Substitutions in a nanobody directed at a Streptomyces beta/gamma crystallin domain protein

The starting design was a nanobody (VHH) modeled against a beta/gamma crystallin 'Greek key' domain-containing protein from Streptomyces. All structures and outcomes here are computed predictions, untested by experiment.

Target sequence: MKNLRKALAVAVAAAALCTTFATPAHAGRGSFAYRVDGWFEVFEIHDPEDGRCYNTLLGEAHGPANHTDRVAVLHRGTDCHDGAIVTFVEPGQWAPDHFGSVRFLVR

Starting nanobody: QVQLVESGGGLVQAGGSLRLSCAASGITDSLISMAWYRQDPGKQRALVARILSDGSLKYDDSVKGRFTISRDNAKNTVHLQMNSLKPEDTAVYYCNAVDKRYWREYWGQGTQVTVSS

In silico complex, binder last:
């Protein structure tokens, strides 16, 4: 049956495409707000991508409020280095801490 | 993939103690956090205690001095020693872990703790 062999080849190619590339990033919903020392503005990250590192503007930030549906991980310094965790901020919570970068946990 | 299995829940009189255990299995060499959360009926899960891979600890204020989180590195197991239990400690307790390869949370199925007057 010609159609059966072609259907099998298409299914194999589709399965390979599903397994050969990185999974699309999931994103949280809501906003993560923080302040930066010496600035009046509130800075926000909207609908943050899961697992992505966000460096705060102008370096040192503080007082984040997590109005997203994801747990936020605050890091000391830039680039969310593994050994530089300050604290975790649960959904709906805030922290008094200073930080330089943040990422959001993959659910 | 990480699987988490809780044990040690049950019914206990006020003032008593329980020890919860959570065993992690699967690809566990990248776990950076293990934690206990609780869920009251109709409420969101709330952090009770967390231990990071560097040994750093965090406790909810309501359990400080009564609960102790500890990690058995040889067995990939985290424990919650719950002393001086009160009726308000009654909840479903969940084990949580975070891996740093994908920064993904993993959850156990939960274990019921009931503290009677």
């Amino acid at each position: 049956m010609k159609n059966l062999r072609k259907a099998l080849a298409v299914a194999v190619a589709a399965a390979a495409l599903c397994t050969t590339f990185a999974t699309p990033a999931h994103a949280g919903r809501g906003s993560f707000a923080y302040r930066v020392d010496g600035w009046f503005e509130v800075f926000e990250i909207h609908d943050p991508e899961d697992g992505r590192c966000y460096n705060t503007l102008l370096g040192e930030a503080h007082g984040p409020a997590n109005h997203t549906d994801r747990v936020a991980v605050l890091h000391r310094g830039t680039d969310c280095h593994d050994g530089a965790i300050v604290t975790f901020v649960e959904p709906g919570q805030w922290a008094p801490d200073h930080f330089g970068s943040v990422r959001f946990l993959v659910r | 993939q990480v699987q988490l299995v809780e044990s040690g829940g049950g019914l206990v009189q006020a003032g008593g103690s329980l020890r919860l255990s959570c065993a992690a299995s699967g690809i566990t060499d990248s776990l950076i956090s293990m934690a206990w959360y609780r869920q009251d009926p109709g409420k969101q899960r709330a952090l009770v205690a967390r231990i990071l891979s560097d040994g750093s600890l965090k406790y909810d204020d309501s359990v400080k001095g009564r609960f102790t989180i500890s990690r058995d590195n040889a067995k990939n197991t985290v424990h919650l020693q719950m002393n001086s239990l009160k009726p308000e400690d009654t909840a479903v307790y969940y084990c949580n872990a975070v891996d740093k390869r994908y920064w993904r949370e993993y959850w156990g199925q939960g274990t019921q703790v009931t503290v009677s007057s």

Residues are numbered sequentially along each chain, not by an antibody scheme. The nanobody's Ser33 (CDR1), Arg50 and Leu52 (CDR2) surrounded target Phe88, while Arg50 formed a salt bridge and framework Tyr37 a hydrogen bond with target Glu90. In CDR3, Trp103 lay against target His75, Ile85, Arg103 and Leu105. Val98 and Glu105 also met target Leu105, Arg104 rested on target Val106, and Lys100 paired with target Asp82. Both Trp103 and Glu105 made backbone-to-backbone hydrogen bonds with target Val106.

Each round substituted nanobody residues in the template, meaning the best design so far, and was compared with it.

Round 1. The modeled complex suggested that serine in place of Lys100 tightened binding. This CDR3 position gave up its salt bridge and now only grazed target Asp82. An exposed ion pair may repay little of the cost of immobilizing a lysine, though the contacts alone did not explain the gain. This design became the template.

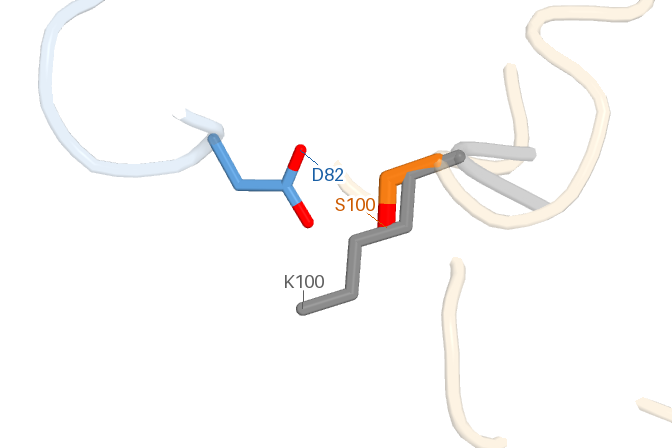
Serine in place of Lys100 near target Asp82, with the old side chain gray, the new one orange and target residues blue, as in all close-ups. In every panel, a dashed line is a polar contact in that particular model; the text goes by what most predictions agree on, which may be fewer bonds.

Round 2. According to the model, aspartate in place of Ser33 likely diminished binding greatly. Both residues lay against target Phe88, so the probable cost was a negative charge confined beside an aromatic ring, near the acidic target Glu90.

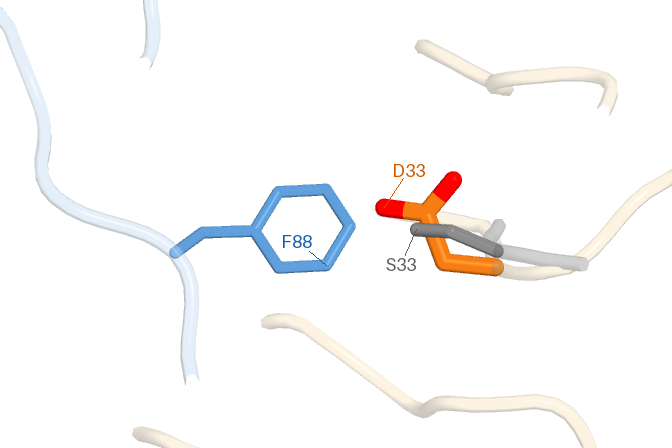
Aspartate in place of Ser33, with target Phe88.

Round 3. Arginine in place of Ser56 gave a probably better binder in the prediction. The CDR2 serine had made no lasting contact, whereas arginine hydrogen-bonded to the backbone of target Ile85 and Val86. Its length and hydrogen-bond donors plausibly suited that stretch of main chain. This design became the template.

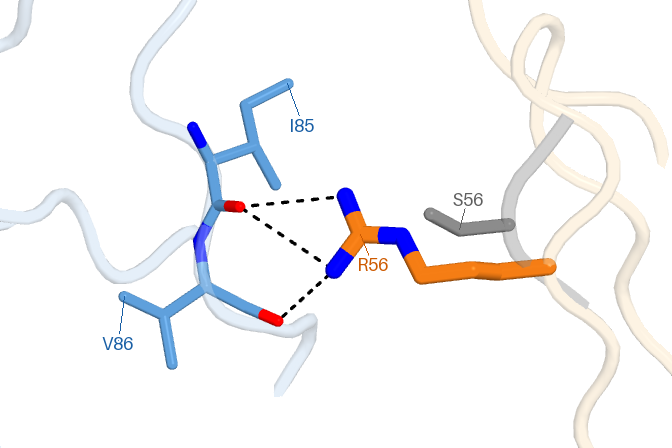
Arginine in place of Ser56, with target Ile85 and Val86.

Round 4. Modeling suggested that threonine in place of Arg56, with aspartate in place of Ser100, left binding about the same. The hydrogen bonds from position 56 vanished, Asp100 remained marginal to target Asp82, and nanobody Ile32 settled against target Ile85. Those bonds were either dispensable or compensated for. The template was kept.

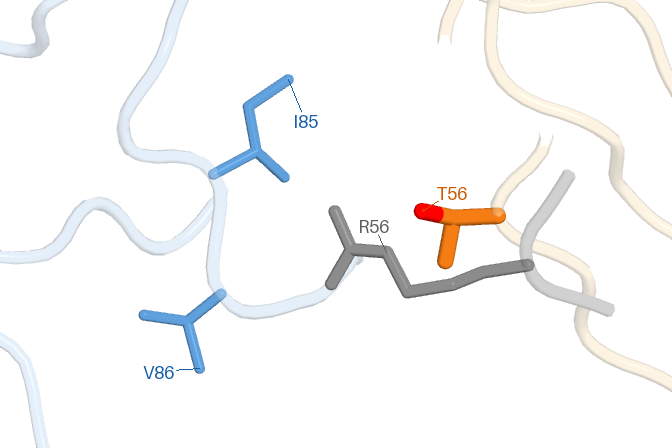
Threonine in place of Arg56, with target Ile85 and Val86.

Round 5. By the model's account, tryptophan in place of Lys58 likely had no effect on binding. The CDR2 lysine had only brushed target Phe88, and the larger ring found no consistent partner. The template was kept.

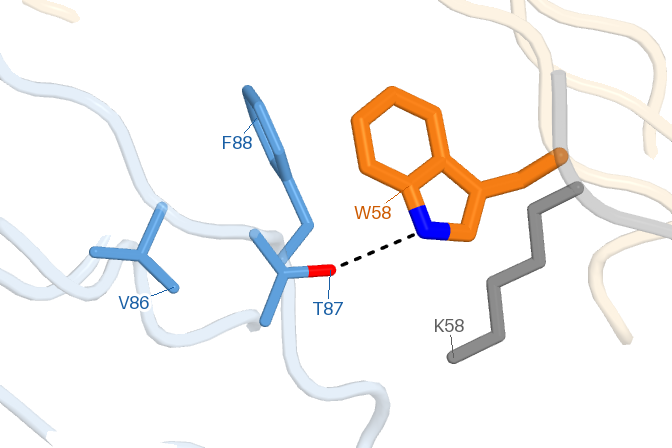
Tryptophan in place of Lys58, with target Val86, Thr87 and Phe88.

Round 6. Glutamate in place of Arg104 was predicted to give a much worse binder. It still rested on target Val106 but lost the template's hydrogen bond to the backbone of target Arg107. A carboxylate cannot replace arginine as a donor, which probably contributed.

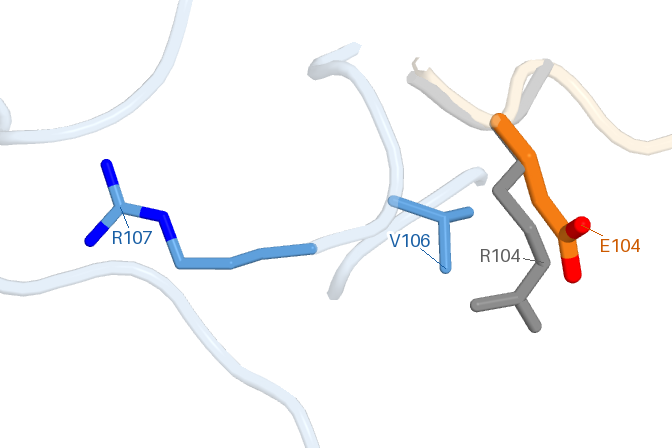
Glutamate in place of Arg104, with target Val106 and Arg107.

Round 7. The modeled complex suggested that tryptophan in place of Leu52, with isoleucine in place of Glu105, loosened binding sharply. Trp52 stayed on target Phe88, and Ile105 kept its backbone bond while adding target Val71. However, nanobody Arg104 lost its bond to target Arg107, and framework Leu47 left target Glu90. Neither substitution could be blamed alone.

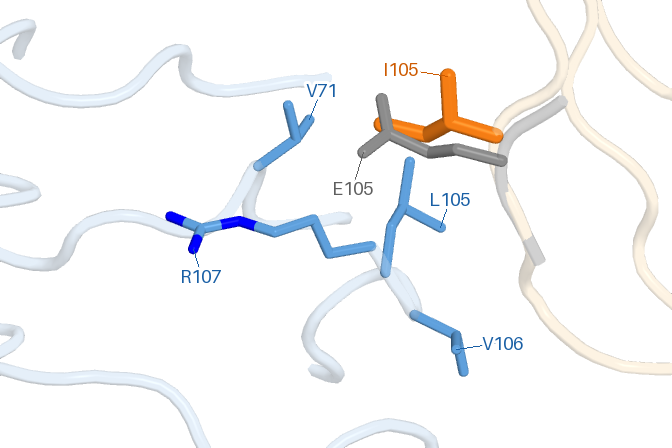
Isoleucine in place of Glu105, with target Val71, Leu105, Val106 and Arg107.

Round 8. From the model, valine in place of Lys58, with phenylalanine in place of Glu105, likely diminished binding greatly. Val58 stood clear of the target. Phe105 reached target Val71, but both CDR3 backbone bonds to target Val106 disappeared, as did the Arg104 contacts. The ring may have pried the two backbones apart, although its effect was not isolated.

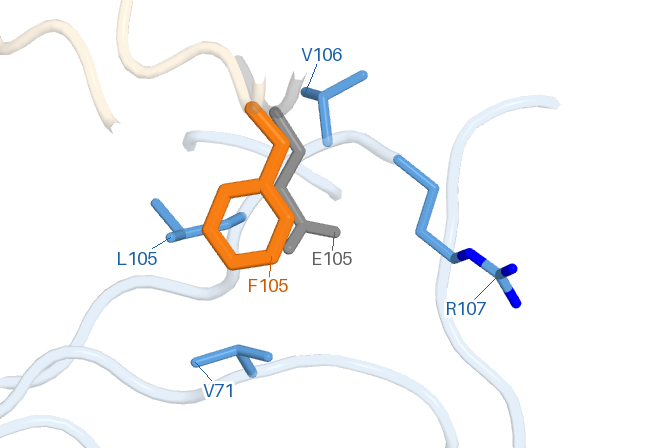
Phenylalanine in place of Glu105, with target Val71, Leu105, Val106 and Arg107.

Round 9. Valine in place of Leu52 was probably neutral for predicted binding. It still met target Phe88, so a shorter aliphatic side chain apparently sufficed. The template was kept.

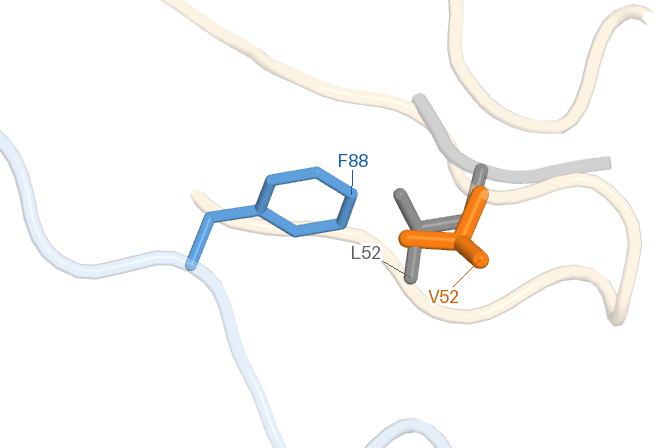
Valine in place of Leu52, with target Phe88.

Round 10. Modeling indicated that phenylalanine in place of Ile32 loosened binding considerably. Light CDR1 contact with target Ile85 and Phe88 became full packing, but nanobody Ser33 left Phe88 and Arg56 lost its bond to target Val86. The added bulk seemed to displace its neighbors.

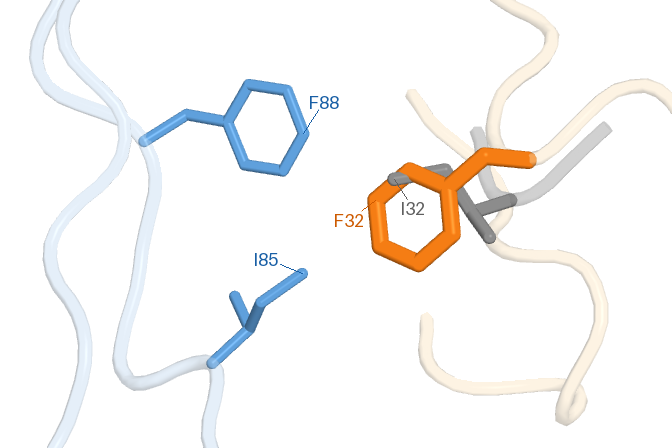
Phenylalanine in place of Ile32, with target Ile85 and Phe88.

Round 11. According to the model, arginine in place of Ile32 likely diminished binding greatly. Unlike isoleucine, it lay firmly against target Ile85 and formed a salt bridge with target Asp82. These gains did not explain the result, but a large side chain may again have fitted poorly.

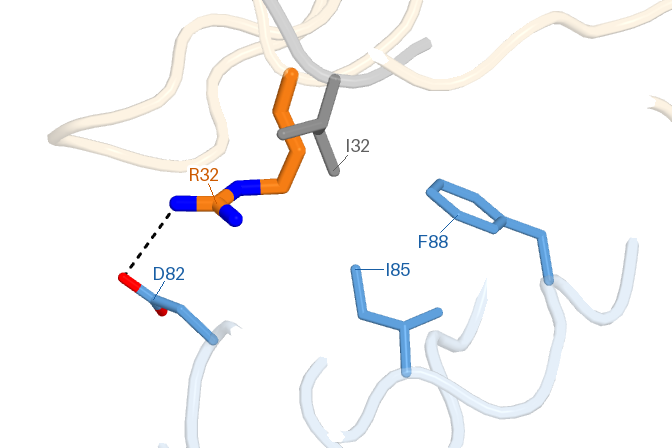
Arginine in place of Ile32, with target Asp82, Ile85 and Phe88.

Round 12. Phenylalanine in place of Val98, with asparagine in place of Ser100, gave a far worse predicted binder. The model could not place the nanobody reliably, so no new contacts could be read. Crowding where Val98 had met target Leu105 was one untested possibility.

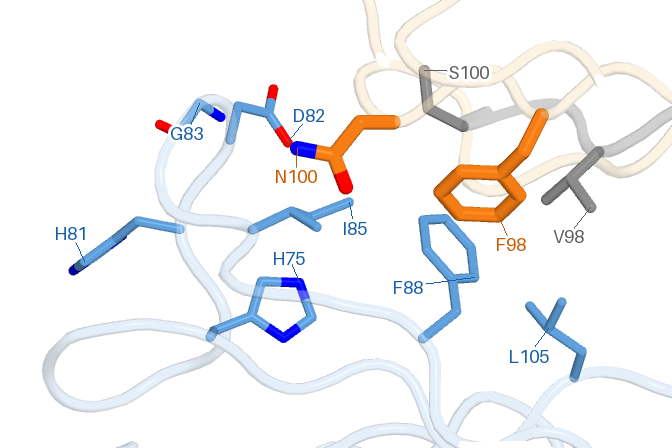
Phenylalanine in place of Val98 and asparagine in place of Ser100, with target residues including Asp82, Ile85, Phe88 and Leu105.

Round 13. The modeled complex suggested that alanine in place of Ile32, with leucine in place of Tyr102, hardly changed binding. Ala32 withdrew from target Ile85 and Phe88, while CDR3 Leu102 skimmed target Val106 as tyrosine had. Neither original side chain appeared essential. The template was kept.

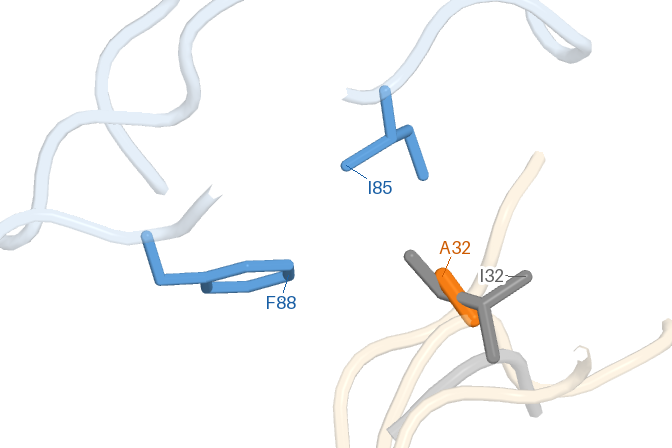
Alanine in place of Ile32, with target Ile85 and Phe88.

Round 14. By the model's account, leucine in place of Glu105 likely diminished binding. It retained the contact with target Leu105 and the backbone bond to target Val106, but nanobody Trp103 lost target Val73 as Val98 gained target Phe88. A small shift of CDR3 may have outweighed any benefit from a nonpolar side chain.

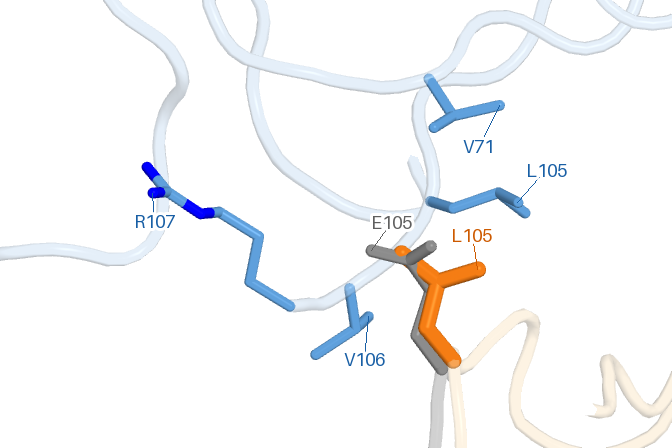
Leucine in place of nanobody Glu105, with target Val71, Leu105, Val106 and Arg107.

Round 15. Asparagine in place of Arg56, with glutamate in place of Arg104, was predicted to give a worse binder. Both arginines' hydrogen bonds to the target backbone were lost, and Leu47 left target Glu90. The decline was milder than with Glu104 alone, perhaps because nanobody Ile32 and Leu52 now leaned on target Ile85.

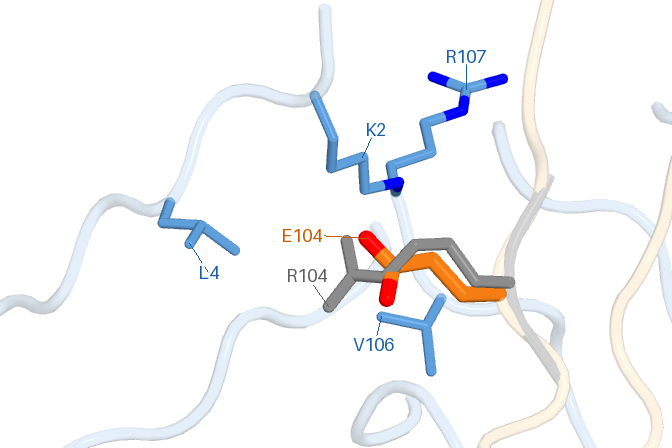
Glutamate in place of Arg104, with target Lys2, Leu4, Val106 and Arg107.

Round 16. Modeling suggested that arginine in place of both Ile32 and Ser33 loosened binding sharply. Arg32 met target Ile85. Arg33 formed a salt bridge with target Glu90, but nanobody Arg50 lost both Glu90 and Phe88, so one ion pair merely replaced another. Arg32 alone had already been costly, leaving the share of Arg33 uncertain.

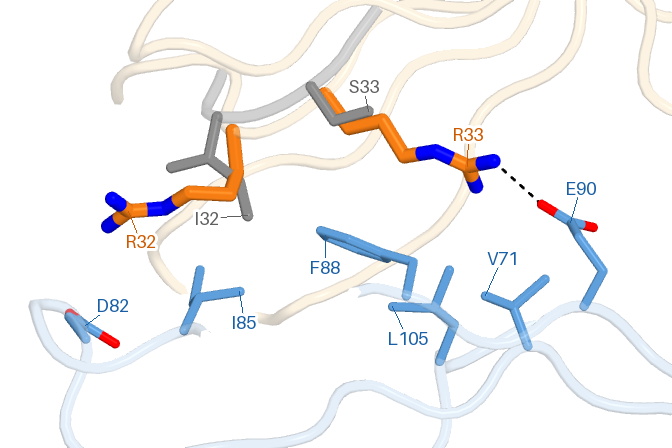
Arginine in place of Ile32 and Ser33, with target residues including Ile85, Phe88 and Glu90.

Round 17. From the model, aspartate in place of Ser53, with isoleucine in place of Leu57, likely enhanced binding. Neither CDR2 position held a contact with the target before or after, but nanobody Ile32 now rested on target Ile85. The benefit may have come indirectly through loop shape and could not be assigned to either substitution. This design became the template.

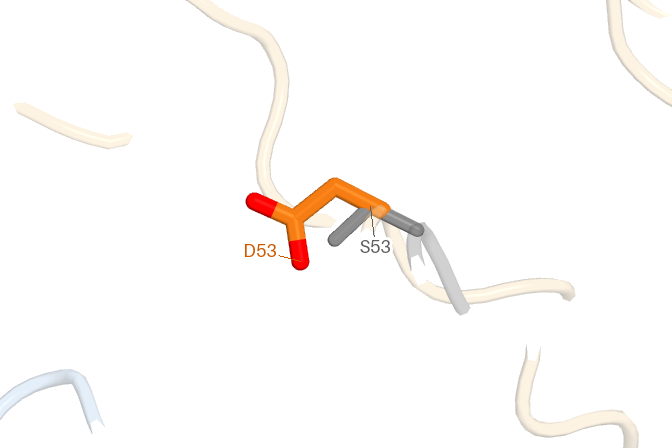
Aspartate in place of Ser53, with no target residue near enough to draw.

Round 18. Methionine in place of Tyr102 was probably a neutral change in the prediction. Both only skimmed target Val106, consistent with a peripheral position needing no aromatic ring. The template was kept.

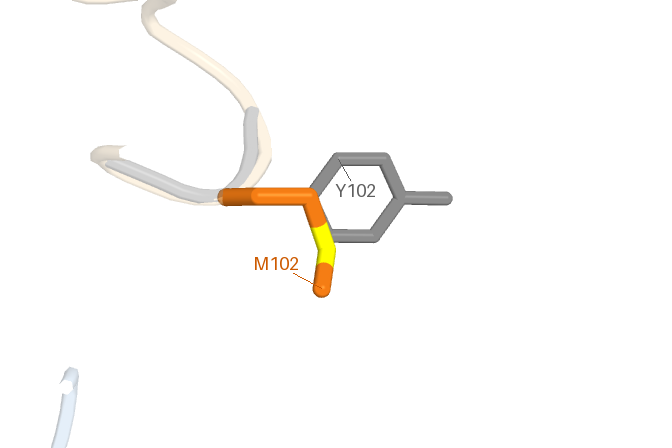
Methionine in place of Tyr102, with no target residue near enough to draw.

Round 19. The modeled complex suggested that methionine in place of Trp103, with glutamine in place of Glu105, loosened binding greatly. Met103 kept target Ile85 and Arg103 but lost Val73, His75 and Leu105. Gln105 still met target Leu105, yet both backbone bonds to target Val106 and the nanobody's Arg104 contacts were gone. Methionine probably could not cover the indole's broad footprint, though the substitutions were not separated.

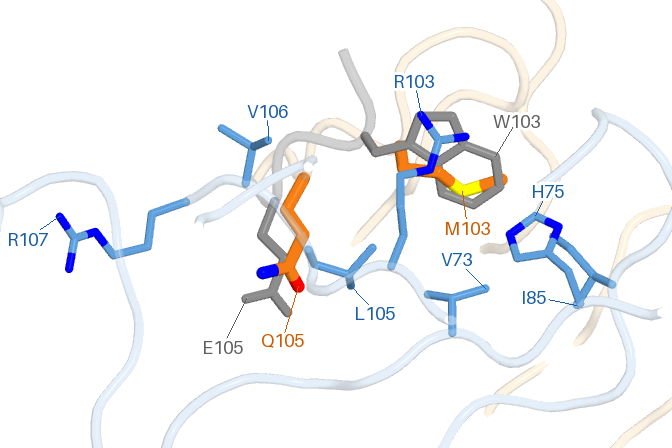
Methionine in place of Trp103 and glutamine in place of Glu105, with target Val73, His75, Ile85, Arg103, Leu105, Val106 and Arg107.

The best design overall came from round 17 and carried Asp53, Arg56, Ile57 and Ser100. It was predicted to bind far better than the starting design, with a confidently modeled interface.

Final nanobody: QVQLVESGGGLVQAGGSLRLSCAASGITDSLISMAWYRQDPGKQRALVARILDDGRIKYDDSVKGRFTISRDNAKNTVHLQMNSLKPEDTAVYYCNAVDSRYWREYWGQGTQVTVSS

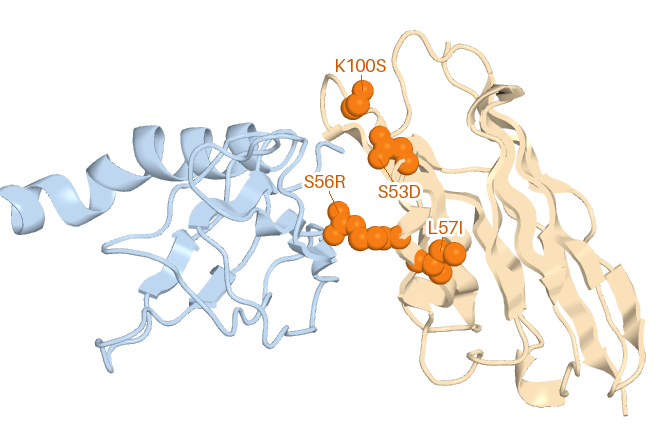
The final complex, with the target pale blue, the nanobody pale orange and the side chains that differ from the start as orange spheres.

The predictions favored a binder that held two neighboring sites. At the first, CDR3 paired its backbone with target Val106, spread the broad ring of Trp103 over target Val73, His75, Ile85, Arg103 and Leu105, and set a compact Val98 against Leu105. Arg104 supplied a donor for the target Arg107 backbone, and every design that replaced Glu105 fared worse. At the second, target Phe88 was best met by a small, neutral Ser33, an aliphatic residue at 52 and Arg50, which held target Glu90 together with Tyr37 and Leu47.

Around these sites, the predictions preferred serine to lysine at 100, arginine to serine at 56, and Asp53 with Ile57 as a pair, while positions 58 and 102 appeared tolerant. They disfavored large side chains at 32, acidic ones at 33 or 104, and extra packing or salt bridges gained at the expense of existing contacts, particularly the backbone pairing along the end of the target chain.